The binder covers a mostly helical surface of a hemerythrin domain-containing protein from Absicoccus, where hydrophobic side chains lie alongside polar and charged ones. The structures and changes in binding described here are all predicted, not measured.

Target sequence: MYAIDLMMNEHIQIRDMLEVMRAMAKQLKEGKDVPIEDFETTVDFARNYGDKHHHMKEEDILFPELMDQVWMTMDIIQGVMLPEHQEGRDHISRLADALEQCKEQVSEEAVSQAIFEIDAYTMLLKEHTEKEDQVLYQIALMHLPKESKEKVDHLCKVKEEKEPVDNYLQMLESLKAKYL

Starting minibinder, 76 residues: SILKEMQEELEEFLEMKKEGKSNYEKSKQVFIMFALVMEYMEEKAENGEETEEVKEADKIVEVMMKEFLEFLKDFQ

Predicted structure:
């Protein structure tokens, strides 16, 4: 299934960025100077690649089809997956707020908040994407009707054509070279 | 029977929890259990009869679904 292969590969890219973010937070904890622009790049990646591009394919395309055709996924999607997407957005929002405070005036509180939100976000998203890879995406492959698989694949292809992501993947590779 | 299969696979999952099996191993077992619940619900919808066996199977499904949600919420 094209859409599942696509989104599992996006999870690889997302998890690479999570490792970058953890390495950056570790350098801050060690007293090293980490440019605020690099943290702002991770926020930009999380919002545009991780959420707008990747999670919106799930929320707008895959999850509605799963809940409609494989009704038993409804509790998993509504009780676990969607709340975790929102929790991730909230962590990124609080990280962005802490970075804006640092741009105005660096403080121990703002730096500690940024590190906390990075640690919480990276732990959450690592577990979240692994659950999707190992359980939810496998349910989609096995139990979605053929017509539903074709619909999800088509809509994901349309979104890929409309939303080029090469710049975000280049940002990721640049940060990986710098911090990993 | 589907009831017996569900009982056996649930018991296997519960044993995996006690033994501290990896999330990967437990996820494969969750997938097997989910497929059985799907098969059971399709058969139940086709037959429509409320027997004692159906009541017992429904209780097992409730336990399995609870275990699914707990596993996914507590994923390491």
């Amino acid at each position: 299934m094209y859409a599942i292969d696509l989104m599992m590969n996006e999870h690889i890219q997302i998890r690479d960025m999570l490792e970058v973010m953890r390495a950056m937070a570790k350098q801050l904890k060690e007293g090293k100077d980490v440019p605020i622009e690099d943290f702002e790049t991770t926020v930009d990646f999380a919002r545009n690649y991780g959420d707008k591009h990747h999670h919106m394919k799930e929320e707008d395309i895959l999850f509605p089809e799963l809940m409609d055709q494989v009704w038993m996924t409804m509790d998993i999607i509504q009780g676990v997956m969607l709340p975790e997407h929102q929790e991730g957005r909230d962590h990124i929002s609080r990280l962005a707020d802490a970075l804006e405070q640092c741009k105005e005036q660096v403080s121990e509180e703002a730096v500690s908040q940024a590190i906390f939100e990075i640690d919480a976000y990276t732990m959450l998203l690592k577990e979240h994407t692994e659950k999707e890879d190992q359980v939810l995406y496998q349910i989609a492959l096995m139990h979605l009707p053929k017509e539903s698989k074709e619909k999800v694949d088509h809509l994901c292809k349309v979104k890929e054509e409309k939303e080029p992501v090469d710049n975000y993947l280049q940002m990721l590779e640049s940060l990986k070279a710098k911090y990993l | 029977s589907i009831l017996k299969e569900m009982q056996e696979e649930l018991e296997e999952f519960l044993e995996m929890k006690k033994e501290g099996k990896s999330n990967y191993e437990k996820s494969k077992q969750v997938f097997i259990m989910f497929a059985l619940v799907m098969e059971y619900m399709e058969e139940k919808a086709e037959n429509g009869e409320e027997t004692e066996e159906v009541k017992e199977a429904d209780k097992i499904v409730e336990v399995m679904m609870k275990e699914f949600l707990e596993f996914l919420k507590d994923f390491q």

From the binder's second helix, Tyr24 and Ser27 meet target Gln134, while Phe31, Phe34, Val37, Met38 and Met41 cover target Val70, Trp71, Met72, Gln138, Ile139, Met142 and His143. The third helix and the following loop reach target residues including Ile76, Val80 and Lys131. Each design is built on, and compared with, the best so far, called the working design.

## Design 1

How would you describe the impact of Phe34Glu + Phe75Tyr on binding?

Negative, according to the prediction. Binder Phe34 lies against target Val70, Met72, Ile139 and His143, and binder Phe75 against target Glu127, Glu130 and Lys131. The variant cannot be placed reliably, so its contacts are unknown. Burying a carboxylate among hydrophobic groups is plausibly costly, but either substitution could be responsible.

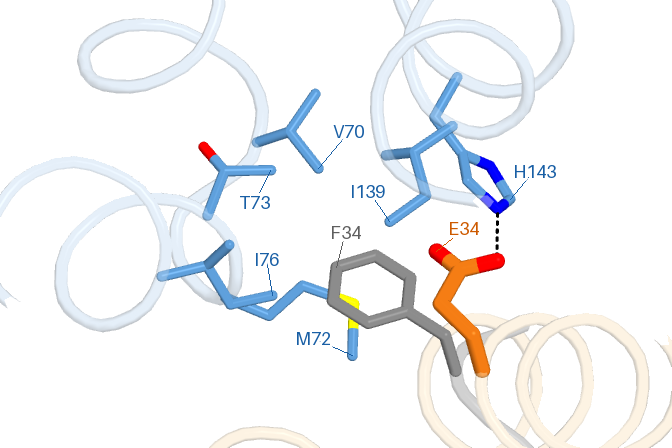
Phe34Glu near target Val70, Met72, Ile139 and His143, with the old side chain gray, the new one orange and target residues blue. Dashes in these pictures mark polar contacts in a single prediction; some don't hold up in repeat predictions, and the text doesn't count them.

## Design 2

Does Tyr24Glu make the association less stable?

No, it is predicted to become more stable, and this becomes the working design. On the second helix, tyrosine rests against target Gln134, whereas glutamate only grazes it. The contacts do not explain the gain, though they suggest the ring is dispensable.

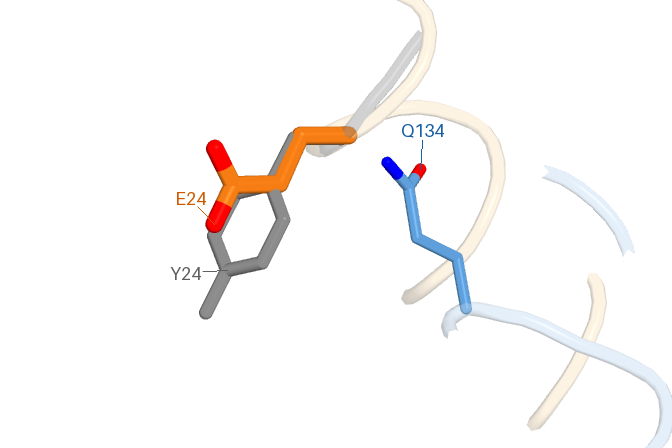
Tyr24Glu beside target Gln134.

## Design 3

Could you tell me whether Lys73Gln is likely to hurt the interaction?

No, predicted binding stays about the same, and the working design keeps lysine. Both side chains reach from the third helix to target Val80, so this contact probably relies on their carbon chains more than on charge.

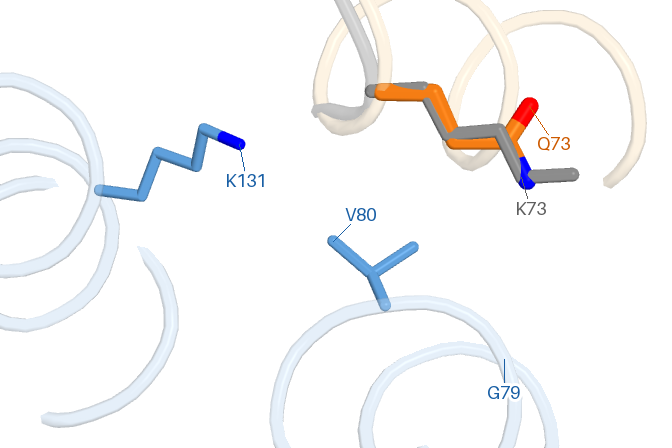
Lys73Gln with target Gly79, Val80 and Lys131.

## Design 4

Does Lys73Arg + Phe75Pro help, hurt or make no difference?

It hurts predicted binding. Arginine keeps the contact with target Val80, but proline in the binder's loop gives up those with target Glu127, Glu130 and Lys131. A new contact between binder Val30 and target Val135 does not compensate. Losing the aromatic ring seems the likelier cause, although the substitutions are not tested separately.

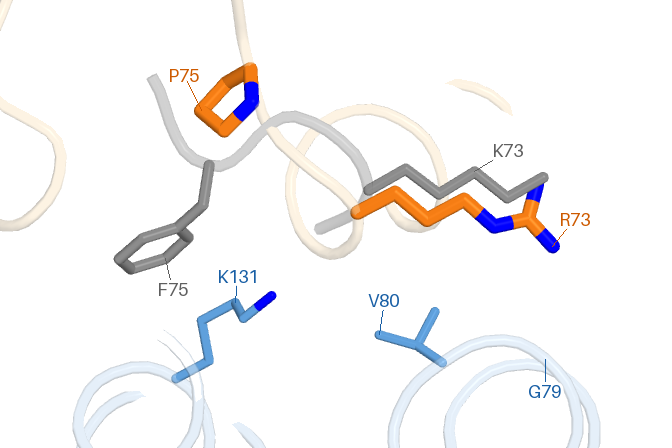
Lys73Arg + Phe75Pro near target Gly79, Val80 and Lys131, with the old binder overlaid on the new pose.

## Design 5

With Phe31Leu, would the binder hold the target more firmly?

Yes, far more firmly in the prediction, and the substitution joins Tyr24Glu in the working design. Leucine on the second helix keeps target Gln138 and Met142 and exchanges Ile139 for Val135, while binder Leu72 loses target Val80. A smaller, branched side chain may fit this stretch of target helix better than a flat ring.

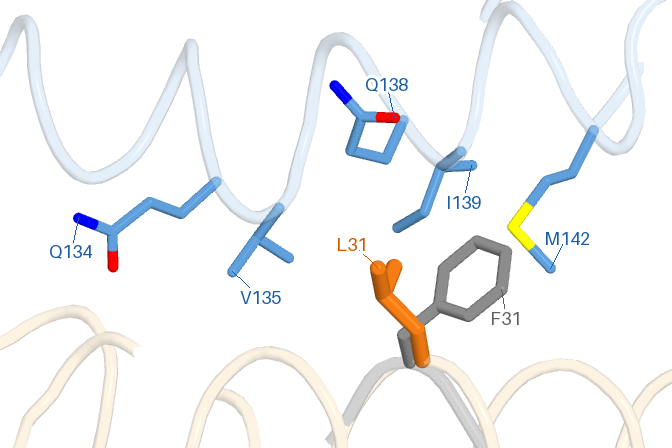
Phe31Leu among target Val135, Gln138, Ile139 and Met142.

## Design 6

What impact does Phe75Val have on binding?

A negative one is predicted. In the working design, Phe75 lies along target Glu130 and Lys131. Valine meets target Glu127 instead, and binder Leu31 loses target Met142. Valine is probably too short to cover the carbon stems of those charged side chains as the ring does.

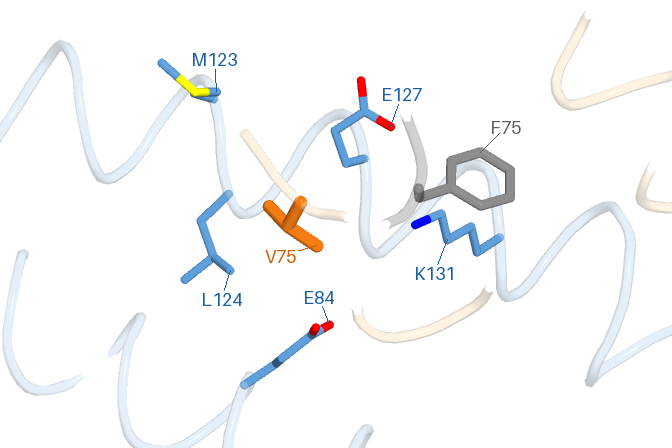
Phe75Val near target Glu84, Glu127 and Lys131, with the old binder overlaid on the new pose.

## Design 7

Is the binder worse after Phe34Tyr + Phe75Leu than the working design?

Yes, it is predicted to bind far worse. The substitutions add a hydroxyl to the ring facing target Val70, Met72, Ile139 and His143, and remove the ring beside target Glu130 and Lys131. No dependable arrangement of the complex emerges, so new contacts cannot explain the loss.

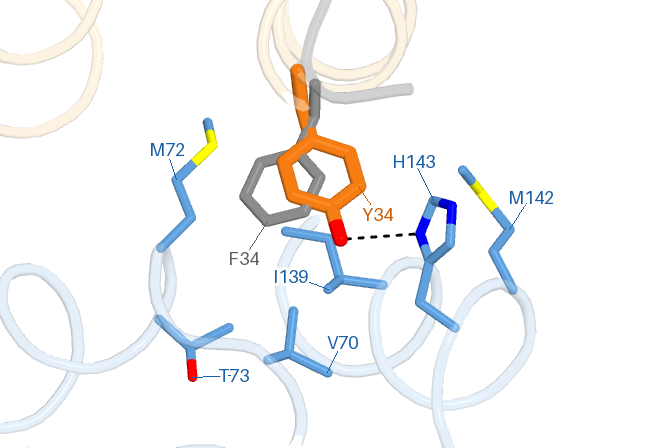
Phe34Tyr with target Val70, Met72, Ile139 and His143.

## Design 8

Does Asn23Tyr + Glu24Gly destabilize the complex?

No, computed stability is about the same, and neither is kept. Where asparagine skims target Gln134, tyrosine leans on target Lys131; glycine, like glutamate, hardly meets Gln134. Binder Phe71 gains target Val135 and binder Phe75 gains target Glu127, but binder Ser27 loses its packing against target Gln134, as does binder Leu69 against target Asp75 and Ile76. These shifts may cancel out.

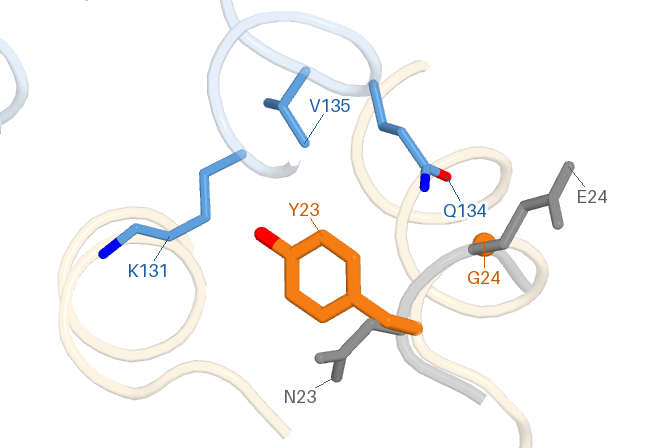
Asn23Tyr + Glu24Gly beside target Lys131, Gln134 and Val135.

## Design 9

Is Phe34Trp + Met38Arg likely to hurt the interaction?

Yes, it is expected to. Tryptophan keeps target Met72, Ile139 and His143 and adds Thr73 and Ile76, but leaves Val70. Arginine hydrogen-bonds to target His143 while giving up methionine's contacts with Val70 and Met72. The new bond may not repay the lost hydrophobic cover, though neither substitution can be blamed alone.

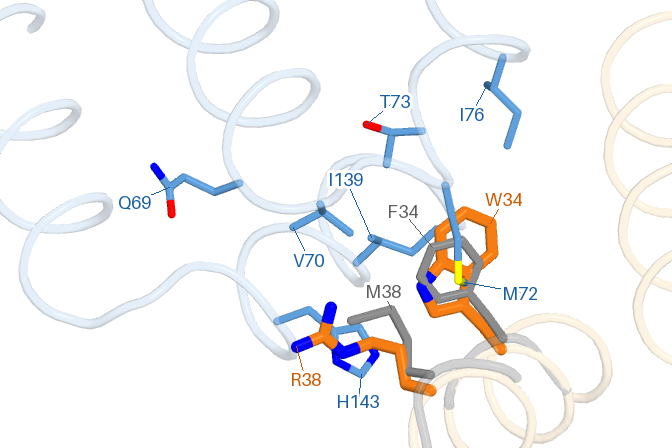
Phe34Trp + Met38Arg with target Val70, Met72, Thr73, Ile76 and His143.

## Design 10

How would you rate Lys4Ala + Leu31Val: helpful, harmful or neutral?

Neutral for predicted binding, so the working design stands. Position 4, on the binder's first helix, has no lasting target contact with either side chain. Valine keeps target Gln138 and Met142 but loses Val135. Meanwhile binder Leu72 regains target Val80, and binder Phe75 and Gln76 meet target Glu127. Position 31 appears to tolerate another branched aliphatic residue.

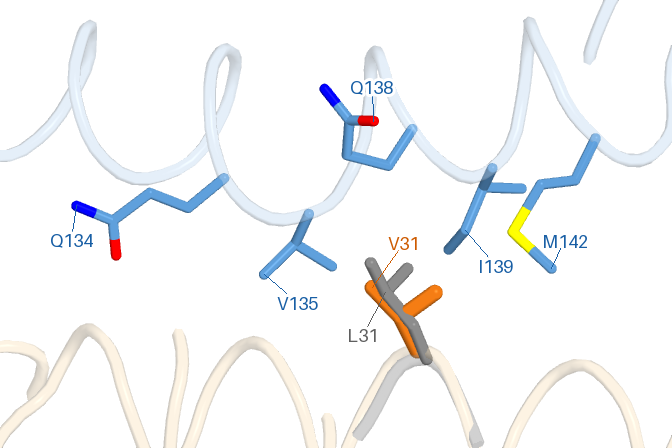
Leu31Val among target Val135, Gln138 and Met142.

## Design 11

Would Phe34Tyr alone give the binder a firmer hold?

No, the modelled hold is less firm. Tyrosine preserves the contacts with target Val70, Met72, Ile139 and His143 and adds a hydrogen bond to the backbone of target Thr73. One possible reason for the loss is that stripping water from the hydroxyl in this hydrophobic site costs more than the bond returns.

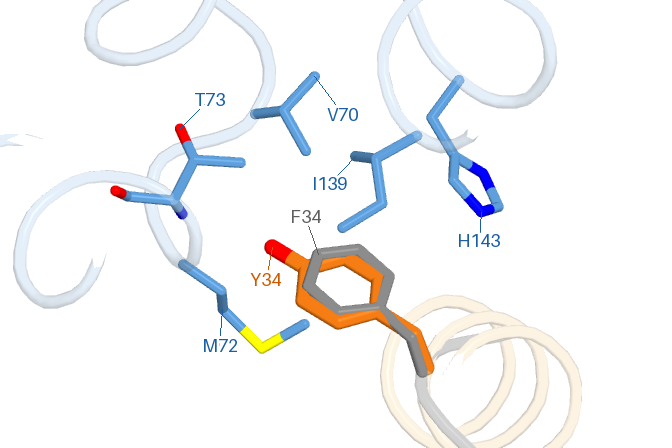
Phe34Tyr with target Val70, Met72, Thr73, Ile139 and His143.

## Design 12

Does Phe75His leave a worse binder than the working design?

Yes, predicted binding is far worse. Phenylalanine's contacts with target Glu130 and Lys131 disappear, and histidine only brushes target Glu127. Although the neighbors are charged, a smaller, polar ring seems a poor replacement for a broad hydrophobic face.

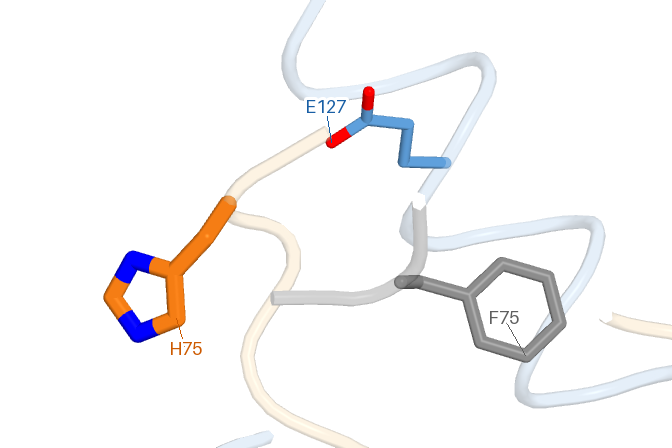
Phe75His near target Glu127, with the old binder overlaid on the new pose.

## Design 13

How would you describe the effect of Glu24Leu?

Negligible in the prediction, so glutamate stays. Leucine settles against target Gln134, which glutamate scarcely reaches. As with the original tyrosine, closer contact from this position does not appear to bring any advantage.

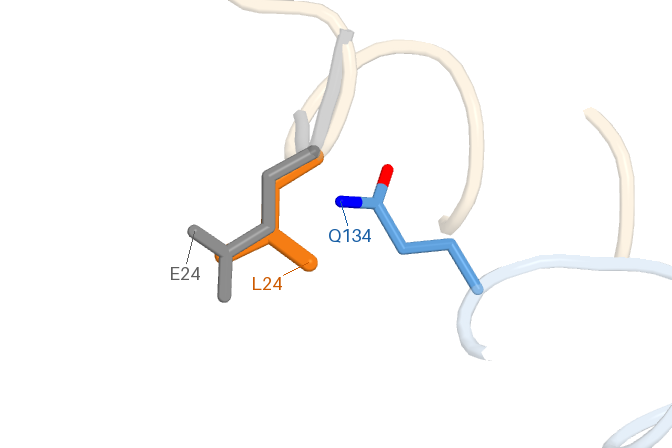
Glu24Leu beside target Gln134.

## Design 14

Does Phe34Leu + Phe71Tyr make the association less stable?

Yes, it is computed to be less stable. Leucine retains target Met72 and Ile139 but not Val70 or His143. On the third helix, Phe71 lightly touches target Val135, and tyrosine adds only a faint contact with target Gln134. Binder Leu69 also loses target Asp75 and Ile76. An underfilled site around position 34 is a plausible cause, but it is not isolated.

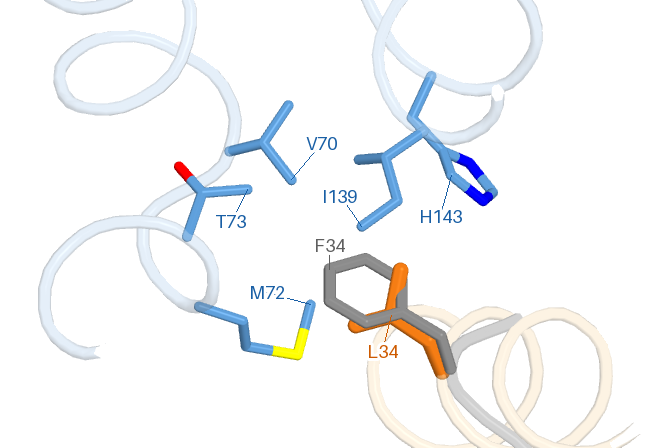
Phe34Leu with target Val70, Met72, Ile139 and His143.

## Design 15

Could you say whether Ala35Pro is likely to harm the interaction?

Yes, it is predicted to do harm. Alanine sits just within reach of target Met142 and His143, and proline stays marginally in touch with His143. So little contact changes that the likelier cause is distortion of the binder's second helix, since proline cannot donate a backbone hydrogen bond.

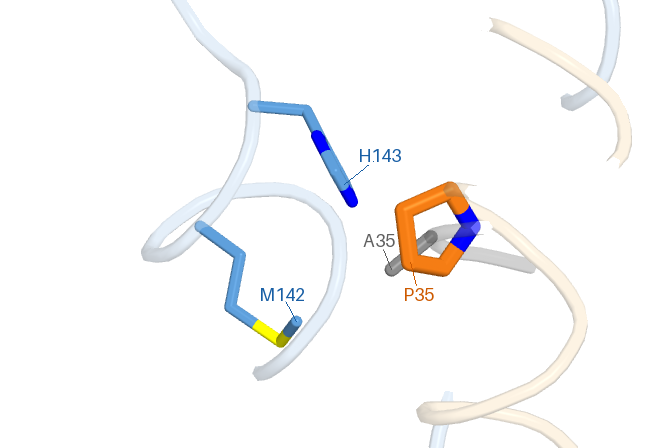
Ala35Pro beside target Met142 and His143.

## Design 16

Does Val37Met + Phe68Ile help, hurt or change nothing?

It helps predicted binding, and both substitutions enter the working design. Methionine on the second helix contacts target Met72, as valine does. On the third helix, isoleucine just reaches target Ile76, where phenylalanine has no consistent target contact. The flexible methionine may fit more snugly, or isoleucine may help the helices settle, but the credit cannot be divided.

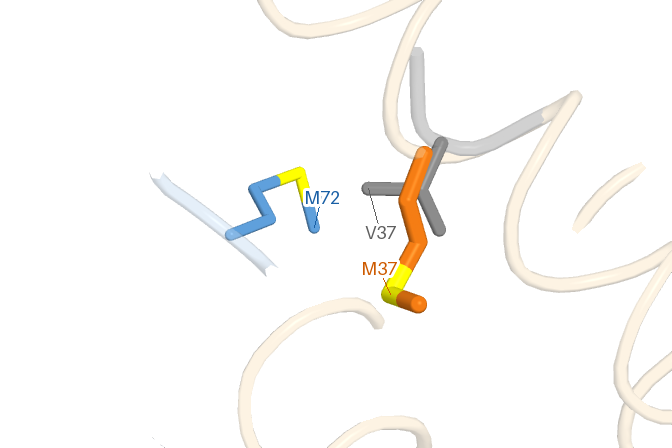
Val37Met beside target Met72.

## Design 17

Given Asn23Asp + Val61Leu, would the binder grip more firmly?

No, its expected grip is about as firm as before, and the pair is not kept. Aspartate, like asparagine, only grazes target Gln134, and leucine on the third helix loses valine's faint contact with target Met72. Both positions seem too peripheral for these modest changes to matter.

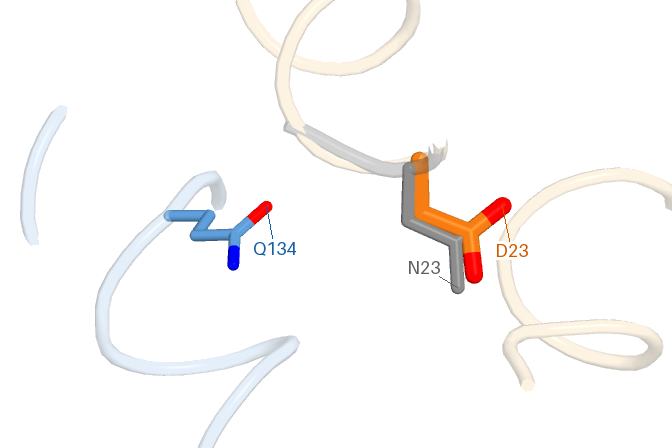
Asn23Asp beside target Gln134.

## Design 18

Is the binder any worse after Met38Gln?

No, it is predicted to bind about the same, and methionine stays. Glutamine maintains the contacts with target Met72 and His143 but drops Val70. A neutral, flexible side chain of similar length apparently does most of methionine's job.

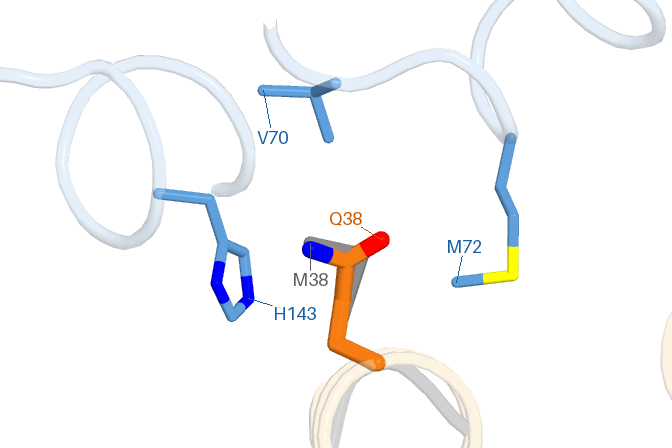
Met38Gln with target Val70, Met72 and His143.

## The overall result

Which design comes out best?

Design 16 does, carrying Tyr24Glu + Phe31Leu + Val37Met + Phe68Ile. Its predicted binding is far better than the start's, and its interface is modelled with confidence.

Final sequence: SILKEMQEELEEFLEMKKEGKSNEEKSKQVLIMFALMMEYMEEKAENGEETEEVKEADKIVEVMMKEILEFLKDFQ

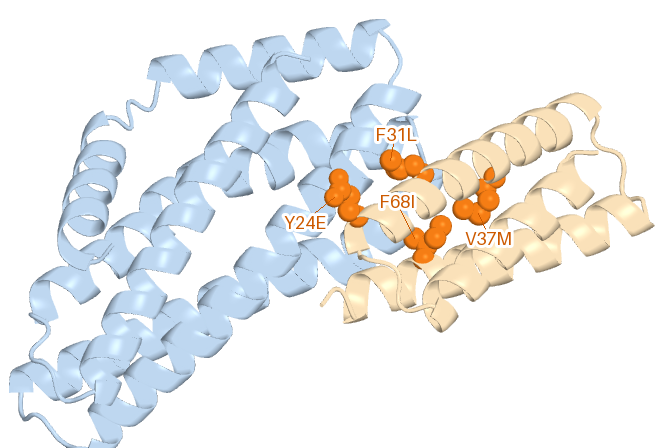
The whole final complex, with the target pale blue, the binder pale orange and side chains that differ from the start as orange spheres.

What does this target want from a binder?

The predictions favor phenylalanine at binder position 34, against target Val70, Met72, Thr73, Ile139 and His143, and at position 75, along target Glu127, Glu130 and Lys131. Every design that replaces either ring fares worse, including those with a single substitution. At position 31 they favor a branched aliphatic residue, with leucine meeting target Val135, Gln138, Ile139 and Met142.

Around these, binder Met37, Met38, Met41 and Met65 cover the target stretch from Val70 to Met72, with Met37 favored as a pair with Ile68. Binder Leu69 and Leu72 cover target Ile76, and hydrogen bonds join binder Ser27 to target Gln134 and the Leu72 backbone to target Lys131. Positions 23, 24, 38 and 73 allow some variety, although glutamate is preferred to tyrosine at 24.

The predictions argue against phenylalanine at 31, proline at 35 within the second helix, and smaller or more polar replacements at 34 and 75, even one that offers an extra hydrogen bond.